The target is a thioredoxin family protein, possibly a single domain of it, from an unclassified Anaeromyxobacter.

Target sequence: LPALGALAAAPAPTASGPALVELVSRSCPICRSMEPVVAEAERGCPGAHVRRRLVEEPEGAALARRHAVRGVPTFLVLDGAGRELRRLVGAQPVDALTDALQLATGRICDARPVKGREPARGG

Starting nanobody, numbered sequentially along the chain: EVQLVESGGGLVQAGESLRLSCAASGSISSDGYWGWYRQPPGKQREGVAAIVFNGITIYAESVKGRFAISKANAKNTVYLQMNSLRPEDTAVYYCKVTQGGRYYWGQGTQVTVSS

A model of the two together, with the target as the first chain:
């Protein structure tokens, strides 16, 4: 049917909604070390995932330019319009990635198991 | 080093309200991520609410519309306003802050809601 005059101005979902993006490079030992940490954070947030993008590939390069990313790994929390809500640079603990996934999805992920509480500490 | 101290817990009847506070000793940067978690008796700790430095708030579905998280400007303190409390909200409530690749937990404060 032709659009009525109240047609929403919402474009196609080109921004695919809020996201947590990890910018990495092919030759990045720290990025590789983050793979199990990212996997653990994802397990604690069912249905959420970290989108990994290589800075050597077009999309990763464009994101790195747009957000002025100067090192890898860099984690960007983006909203539905691609605006940066938060960034985490370098190696990150599981809790920081969990916080980022919560922000990206707008929902609270599960906490750590009851008897596995970690003590507060500096990194 | 940062220490977090929760306060405001107690025993209340269903339908009543409580306000929890979490005060930080030490420097919390403007990019700190604050959260409230709770551990009901015999259950795993679960997230309740979070607030990011730019004011974005996130809530567990079970508390949306009843709980409100807020930050006090310049007080290094986050609050959790808990309205329309239910027996299911009974738990030890913990505050967490994450910043700079580190995280800090408070000692917890008991909230008990009787019917």
């Amino acid at each position: 049917l032709p659009a009525l005059g109240a047609l929403a101005a919402a474009p196609a979902p080109t921004a695919s909604g809020p996201a947590l993006v990890e910018l990495v490079s092919r030759s990045c030992p720290i990025c590789r070390s983050m793979e199990p940490v990212v996997a653990e954070a994802e397990r604690g947030c069912p249905g959420a995932h970290v989108r990994r993008r290589l800075v050597e590939e077009p999309e990763g390069a464009a994101l790195a330019r747009r957000h002025a990313v100067r090192g890898v790994p860099t984690f960007l929390v983006l909203d539905g319009a691609g605006r940066e809500l938060r960034r985490l640079v370098g190696a990150q603990p599981v809790d920081a990635l969990t916080d980022a996934l919560q922000l990206a999805t707008g929902r609270i992920c599960d906490a750590r198991p009851v008897k596995g509480r970690e003590p507060a500490r500096g990194g | 080093e940062v220490q977090l101290v929760e306060s405001g817990g107690g025993l209340v009847q269903a339908g009543e309200s409580l306000r929890l506070s979490c005060a930080a000793s030490g420097s919390i940067s403007s990019d700190g991520y604050w959260g409230w978690y709770r551990q009901p008796p015999g259950k795993q700790r679960e997230g309740v609410a979070a607030i990011v430095f730019n004011g974005i708030t996130i809530y567990a579905e079970s508390v949306k519309g009843r709980f409100a998280i807020s930050k006090a400007n310049a007080k290094n303190t986050v609050y959790l306003q808990m309205n329309s409390l239910r027996p299911e909200d009974t738990a030890v409530y913990y505050c967490k802050v994450t910043q700079g690749g580190r995280y800090y937990w408070g000692q917890g404060t008991q909230v008990t809601v009787s019917s």

All structures and changes in binding described here were computed, and none was measured in the laboratory.

The first mutant carried Ile56→Asp in CDR2, and its predicted affinity decreased sharply. The nanobody's Ile56 had rested against Leu103, on a helix of the target, whereas the mutant could not be placed on the target with confidence. Aspartate is shorter than isoleucine and charged, and a neighbouring leucine offers nothing to replace the water it would shed. The position therefore seemed to need a nonpolar side chain, and the starting design remained the parent sequence.

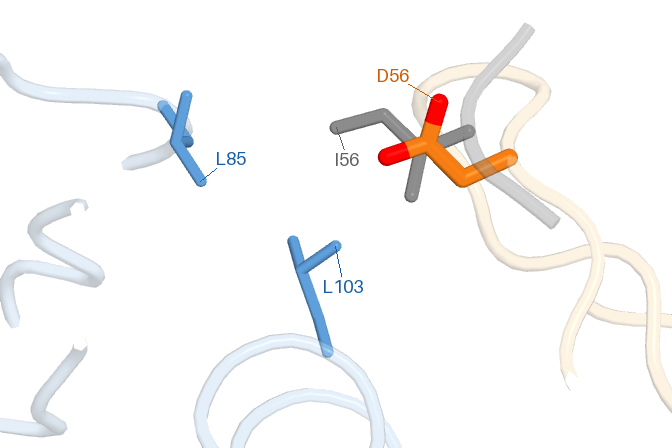
Ile56→Asp near target Leu85 and Leu103, with the old side chain in gray, the new one in orange and the target's residues in blue. The close-ups each come from a single predicted structure, whose polar contacts are dashed; the discussion ignores those that don't recur across predictions.

Tyr33→Phe/Phe53→Ser/Gly101→Ala, which altered all three CDRs, was predicted to strengthen binding. In CDR1, Tyr33 had lain against the target's Asp99 and formed a hydrogen bond with its Gln102. Phenylalanine, which lacks the hydroxyl, gave up that bond but kept the contact with Asp99 and added target Arg86 and Leu103. Phe53 had only brushed the target strand carrying Leu85 and Arg86, so serine sacrificed little by making no lasting contact, and Ala101 stayed at the fringe of the interface like the glycine before it. Broader packing by the ring may have helped, although no change could be credited individually. This mutant became the parent sequence.

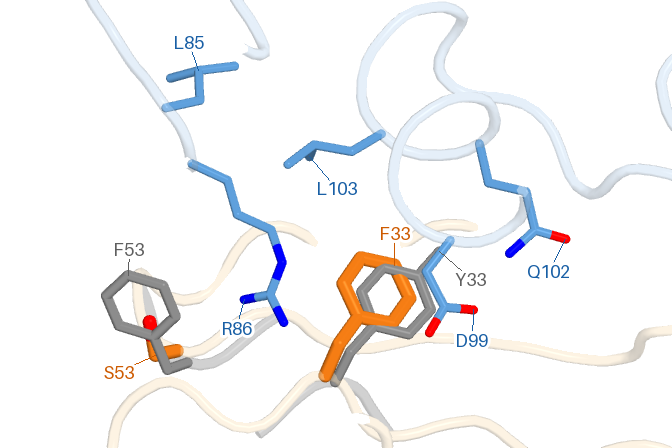
Tyr33→Phe and Phe53→Ser, shown with target Leu85, Arg86, Asp99, Gln102 and Leu103.

The mutant Phe33→Trp/Ile56→Leu/Tyr103→Thr ranked worse. Tryptophan still met the target's Asp99 and Leu103 but exchanged Arg86 for Gln102, and Leu56 lay against target Leu85 instead of Leu103. In CDR3, Tyr103 had packed against target Asp95; threonine formed a hydrogen bond with that residue and also touched Val114. The nanobody as a whole moved on the target, perhaps to accommodate the larger ring or the differently branched leucine. A new hydrogen bond was thus no guarantee of a better design, and the changes were dropped.

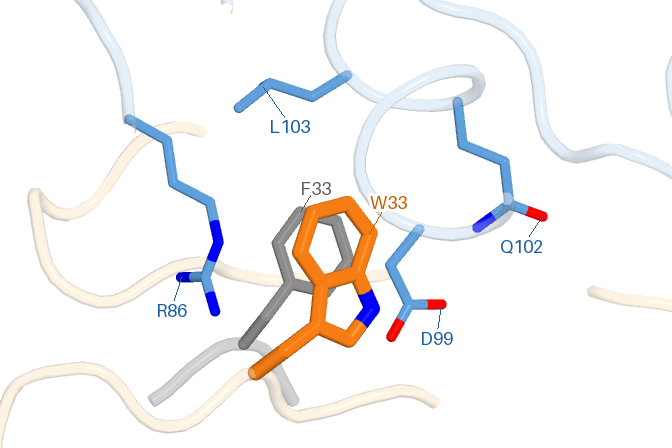
Phe33→Trp beside target Arg86, Asp99, Gln102 and Leu103.

With Phe33→Gln/Ile58→Gln/Tyr103→Asn, the predicted loss was large. No reliable binding arrangement emerged, so only the former contacts could be examined. In the parent sequence, Ile58 of CDR2 lay against the target's Gln102 and the adjoining loop of Gly106, Arg107 and Ile108, while the rings of Phe33 and Tyr103 covered parts of the helix. Replacing all three with polar amides probably removed too much packing surface, but their separate costs were unknown.

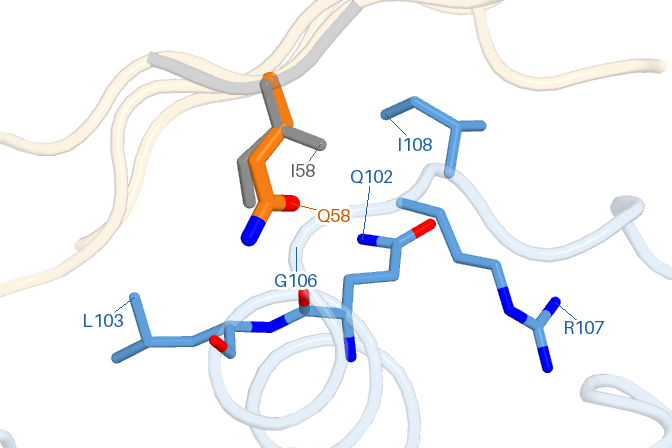
Ile58→Gln, laid onto the pose of the parent sequence, with target Gln102, Leu103, Gly106, Arg107 and Ile108.

Phe33→Arg/Tyr59→Trp/Thr98→Glu was predicted to be very harmful, and it too gave no dependable model of the complex. Thr98 of CDR3 had been closely fitted to the target, touching Ala96 and forming hydrogen bonds with Asp99 and, through the backbone, with Arg86. Glutamate would bring a longer, negatively charged side chain next to Asp99, while arginine at position 33 would put a positive charge near target Arg86. Either could have been unfavorable. Tyr59 of CDR2 had hardly reached target Ile108, so its contacts said little about the effect of tryptophan.

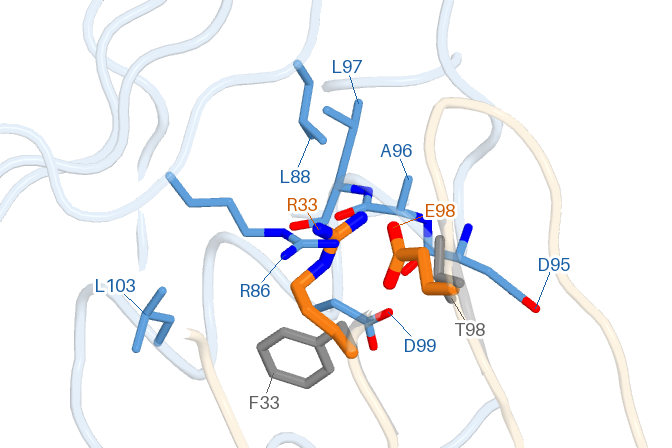
Phe33→Arg and Thr98→Glu, laid onto the pose of the parent sequence, among target Arg86, Leu88, Asp95, Ala96, Leu97, Asp99 and Leu103.

Predicted affinity decreased for Asp31→Asn/Asn54→Asp/Gly100→Arg, although the contacts scarcely differed. Asn31 in CDR1 preserved the backbone hydrogen bond with target Arg86, and Asp54 in CDR2 only grazed target Leu85, as asparagine had. Gly100 in CDR3 had been marginally in touch with the target's Gln92 and Ala96, and arginine found no steady partner. Losing a negative charge near Arg86 or gaining one near Leu85 might have mattered, but the contacts did not explain the result.

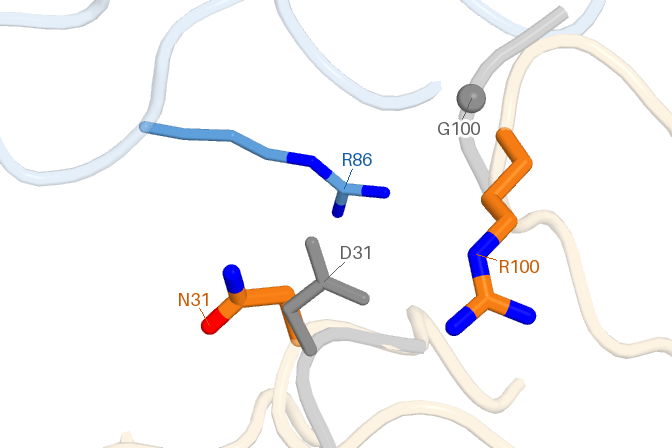
Asp31→Asn and Gly100→Arg, drawn with target Arg86.

On its own, Phe33→Val was predicted to weaken binding. Valine kept the contact with target Asp99 but no longer reached Arg86 or Leu103. Because nothing else was changed, the loss could be assigned to this position. Being nonpolar was evidently not sufficient there, and the side chain probably needed the reach of a ring to span the target's helix and the neighbouring strand.

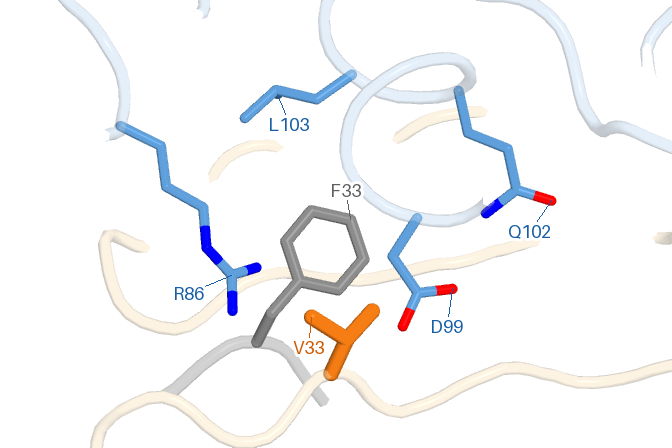
Phe33→Val with target Arg86, Asp99, Gln102 and Leu103.

Phe33→Leu/Ile56→Arg/Tyr104→Ser ranked far worse than the parent sequence. Leucine reached the target's Arg86 and Asp99 but not Leu103, and Arg56 merely skimmed target Leu85 and Leu103. Position 104 in CDR3 had no persistent contact before or after. The nanobody shifted, and its Ile58 lost touch with target Arg107. Weaker coverage of Leu103 was a plausible cause, consistent with the earlier result for a charged residue at position 56, though the three changes were not separated.

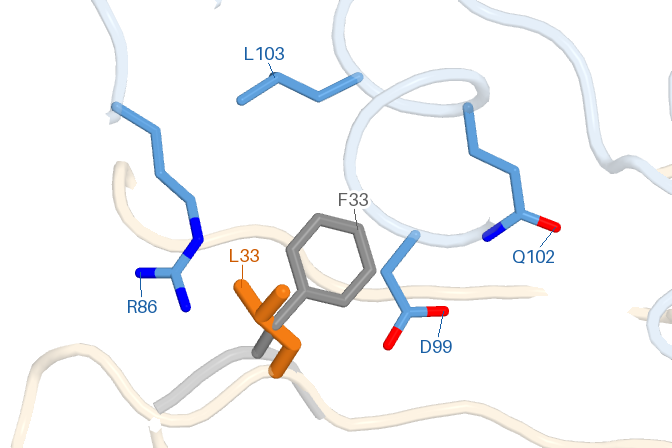
Phe33→Leu alongside target Arg86, Asp99, Gln102 and Leu103.

A large predicted loss followed Asp31→Tyr/Val52→Asp/Ile58→Met, for which the position of the nanobody on the target was uncertain. Val52 in CDR2 had packed against target Leu103, so aspartate again introduced a charge beside that leucine. Methionine kept position 58 nonpolar but replaced a branched side chain with a more flexible one, and tyrosine added bulk where Asp31 had bonded to target Arg86. The charge was a likely contributor, but any of the three could have played a part.

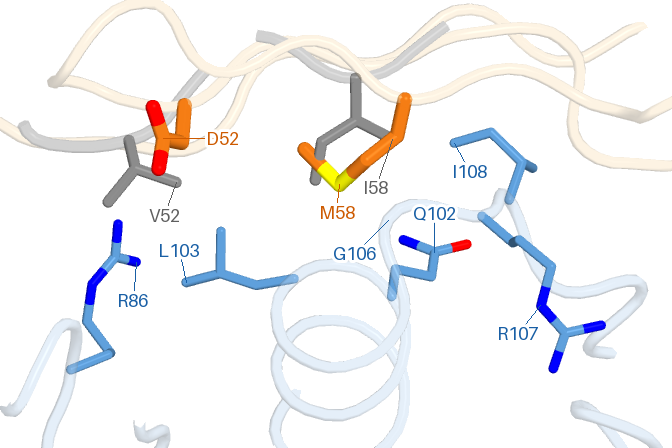
Ile58→Met and Val52→Asp, shown with target Arg86, Gln102, Leu103, Gly106, Arg107 and Ile108.

The single change Val52→Ala increased predicted affinity. Alanine packed against target Leu103 just as valine had, so no new contact accounted for the gain. One possibility was that a methyl group supplied enough nonpolar surface while letting the surrounding residues settle more comfortably. The mutant was adopted as the parent sequence.

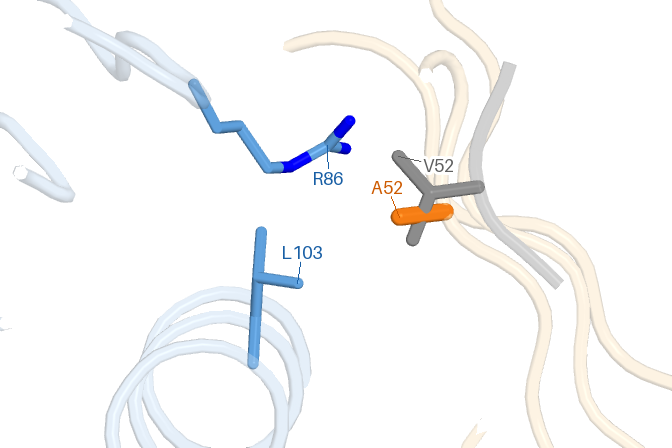
Val52→Ala next to target Arg86 and Leu103.

Phe33→Tyr/Ala52→Asp/Arg102→Ser was predicted to weaken binding greatly. Tyrosine retained the contacts of phenylalanine and restored the hydrogen bond with target Gln102, while Ser102 in CDR3 gave up the arginine's contact with Gly122 near the end of the target chain. Elsewhere, the nanobody's Asn54 formed a hydrogen bond with the backbone of target Leu85, Ile56 gained Leu85, and Ile58 gained Leu103. Asp52, however, was pressed against target Leu103. The cost of burying its carboxylate may have outweighed the added contacts, and the mutant was set aside.

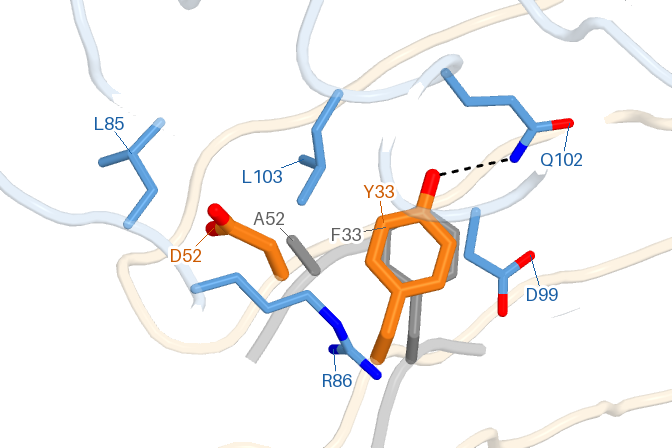
Phe33→Tyr and Ala52→Asp with target Leu85, Arg86, Asp99, Gln102 and Leu103.

Ala50→Arg, in CDR2, also ranked much worse. Alanine had sat just at the edge of the target's Gln102 and Ile108, whereas arginine packed against Ile108 and formed a salt bridge with target Asp99. At the same time, CDR3 lost the salt bridge from its Lys96 to target Asp95 and the packing of its Thr98 against target Ala96. The long side chain appeared to have won its own contacts by disturbing more useful ones along the helix.

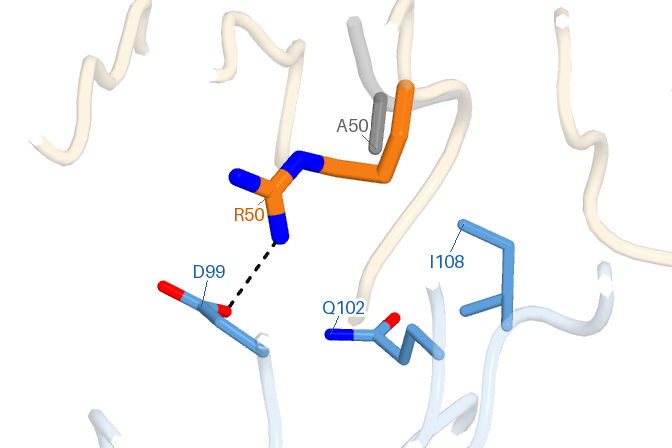
Ala50→Arg among target Asp99, Gln102 and Ile108.

Phe33→Tyr/Asn54→Leu/Arg102→Ser produced a predicted gain. Tyr33 packed against the target's Arg86 and Asp99 and formed its hydrogen bond with Gln102, though it no longer lay on Leu103. Leu54 made a nonpolar contact with target Leu85, which asparagine had only grazed, and Ser102 again stayed clear of the target. Ile56 added target Leu85 and Ile58 added Leu103, as they had in the earlier mutant with Tyr33 and Ser102. The contrast between those two mutants suggested that Asp52 had been harmful, that Leu54 was helpful, or both. All three changes were carried into the parent sequence.

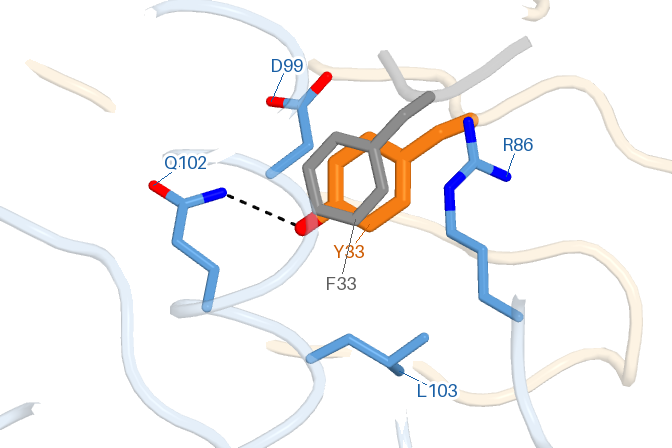
Phe33→Tyr shown against target Arg86, Asp99, Gln102 and Leu103.

For Ile56→Leu/Ile58→Trp/Tyr59→Phe, predicted affinity fell steeply, and no trustworthy pose was obtained. Ile56 had bridged the target's Leu85 and Leu103, and Ile58 had fitted between the end of the helix and the following loop, while Tyr59 was peripheral. All the replacements were hydrophobic, which pointed to shape as the difficulty. Tryptophan may have been too bulky for position 58, although leucine at position 56 had also appeared in an earlier mutant that ranked worse.

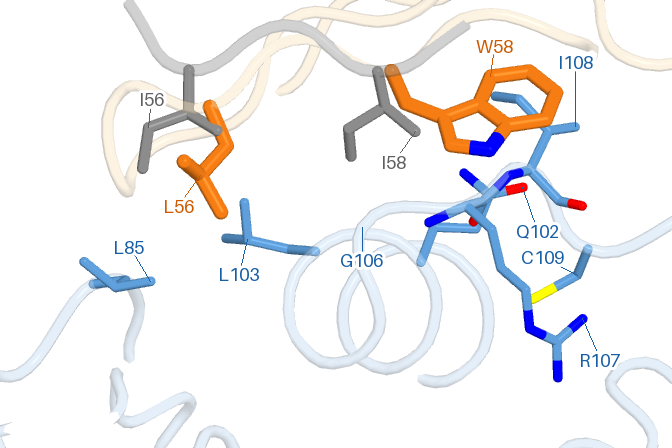
Ile58→Trp and Ile56→Leu, laid onto the pose of the parent sequence, with target Leu85, Gln102, Leu103, Gly106, Arg107, Ile108 and Cys109.

Asp31→Tyr/Tyr33→Phe/Leu54→Phe was predicted to be strongly harmful. Tyr31 kept the backbone hydrogen bond with target Arg86, and Phe33 kept its packing on Arg86 and Asp99 but could not bond to Gln102. Phe54 did not hold the leucine's contact with target Leu85. The nanobody's Ser53 gained a hydrogen bond with the backbone of Leu85, while Thr98 lost its backbone bond with Arg86. Since Phe33 had served well in earlier parent sequences, the larger residues at 31 and 54 were the likelier causes, but neither was tested alone.

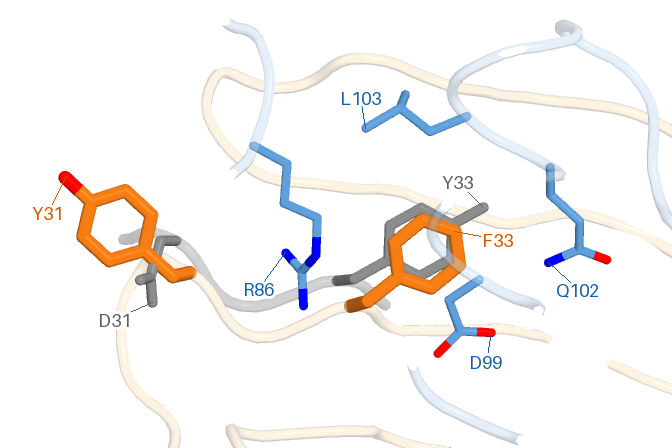
Tyr33→Phe and Asp31→Tyr with target Arg86, Asp99, Gln102 and Leu103.

Tyr33→Asn brought a large decrease in predicted affinity. Asparagine made only glancing contact with the target's Arg86 and Asp99 and formed no bond with Gln102. The effects spread across the interface: Ile58 lost target Leu103, Lys96 lost its salt bridge with Asp95, and Thr98 lost its backbone bond with Arg86. A new contact between framework Tyr37 and target Ala111 did not compensate. The ring at position 33 thus appeared to help seat both of the other CDRs.

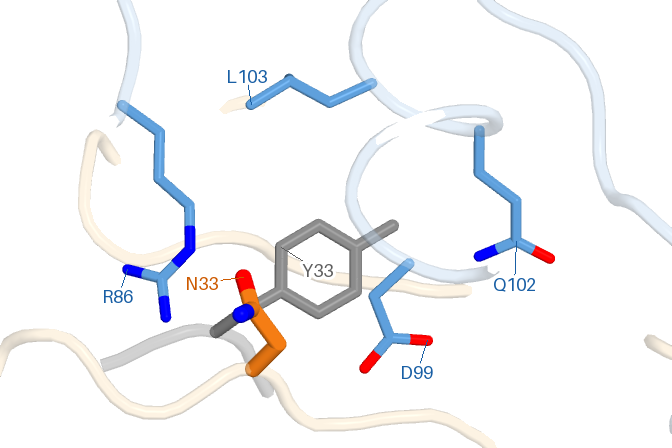
Tyr33→Asn near target Arg86, Asp99, Gln102 and Leu103.

The best design overall carried Val52→Ala/Phe53→Ser/Asn54→Leu/Gly101→Ala/Arg102→Ser, with position 33 returned to tyrosine. It ranked far better than the starting nanobody, and its interface was predicted with confidence.

Final sequence: EVQLVESGGGLVQAGESLRLSCAASGSISSDGYWGWYRQPPGKQREGVAAIASLGITIYAESVKGRFAISKANAKNTVYLQMNSLRPEDTAVYYCKVTQGASYYWGQGTQVTVSS

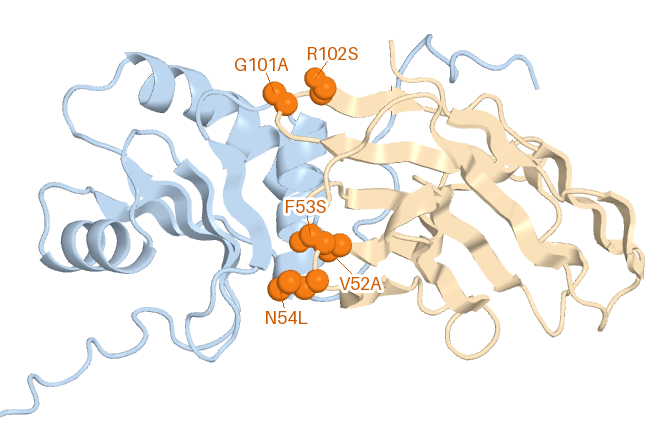
The whole final complex, with the target in pale blue, the nanobody in pale orange and the side chains that differ from the start as orange spheres.

The predictions favored a binder that covered the target's helix from Asp95 to Leu103, the strand residues Leu85 and Arg86, and the loop from Gly106 to Ile108. Nanobody position 33 called for tyrosine or phenylalanine, with a ring able to reach both Arg86 and Asp99. CDR2 was best kept nonpolar where it faced the target's leucines, with a small alanine at 52, leucine at 54 and isoleucine at 56 and 58. The polar contacts of the best design came from Asp31 and Thr98 with Arg86, Thr98 with Asp99, Tyr33 with Gln102, and Lys96 with Asp95, against which Tyr103 also packed. The preferences at 31, 54, 58, 98 and 103 rested on combined changes and were less certain, and Lys96 was never varied. The predictions argued against small side chains at 33, charges at 52 or 56 beside target Leu103, and a long arginine at 50, whose new salt bridge came at the expense of existing contacts.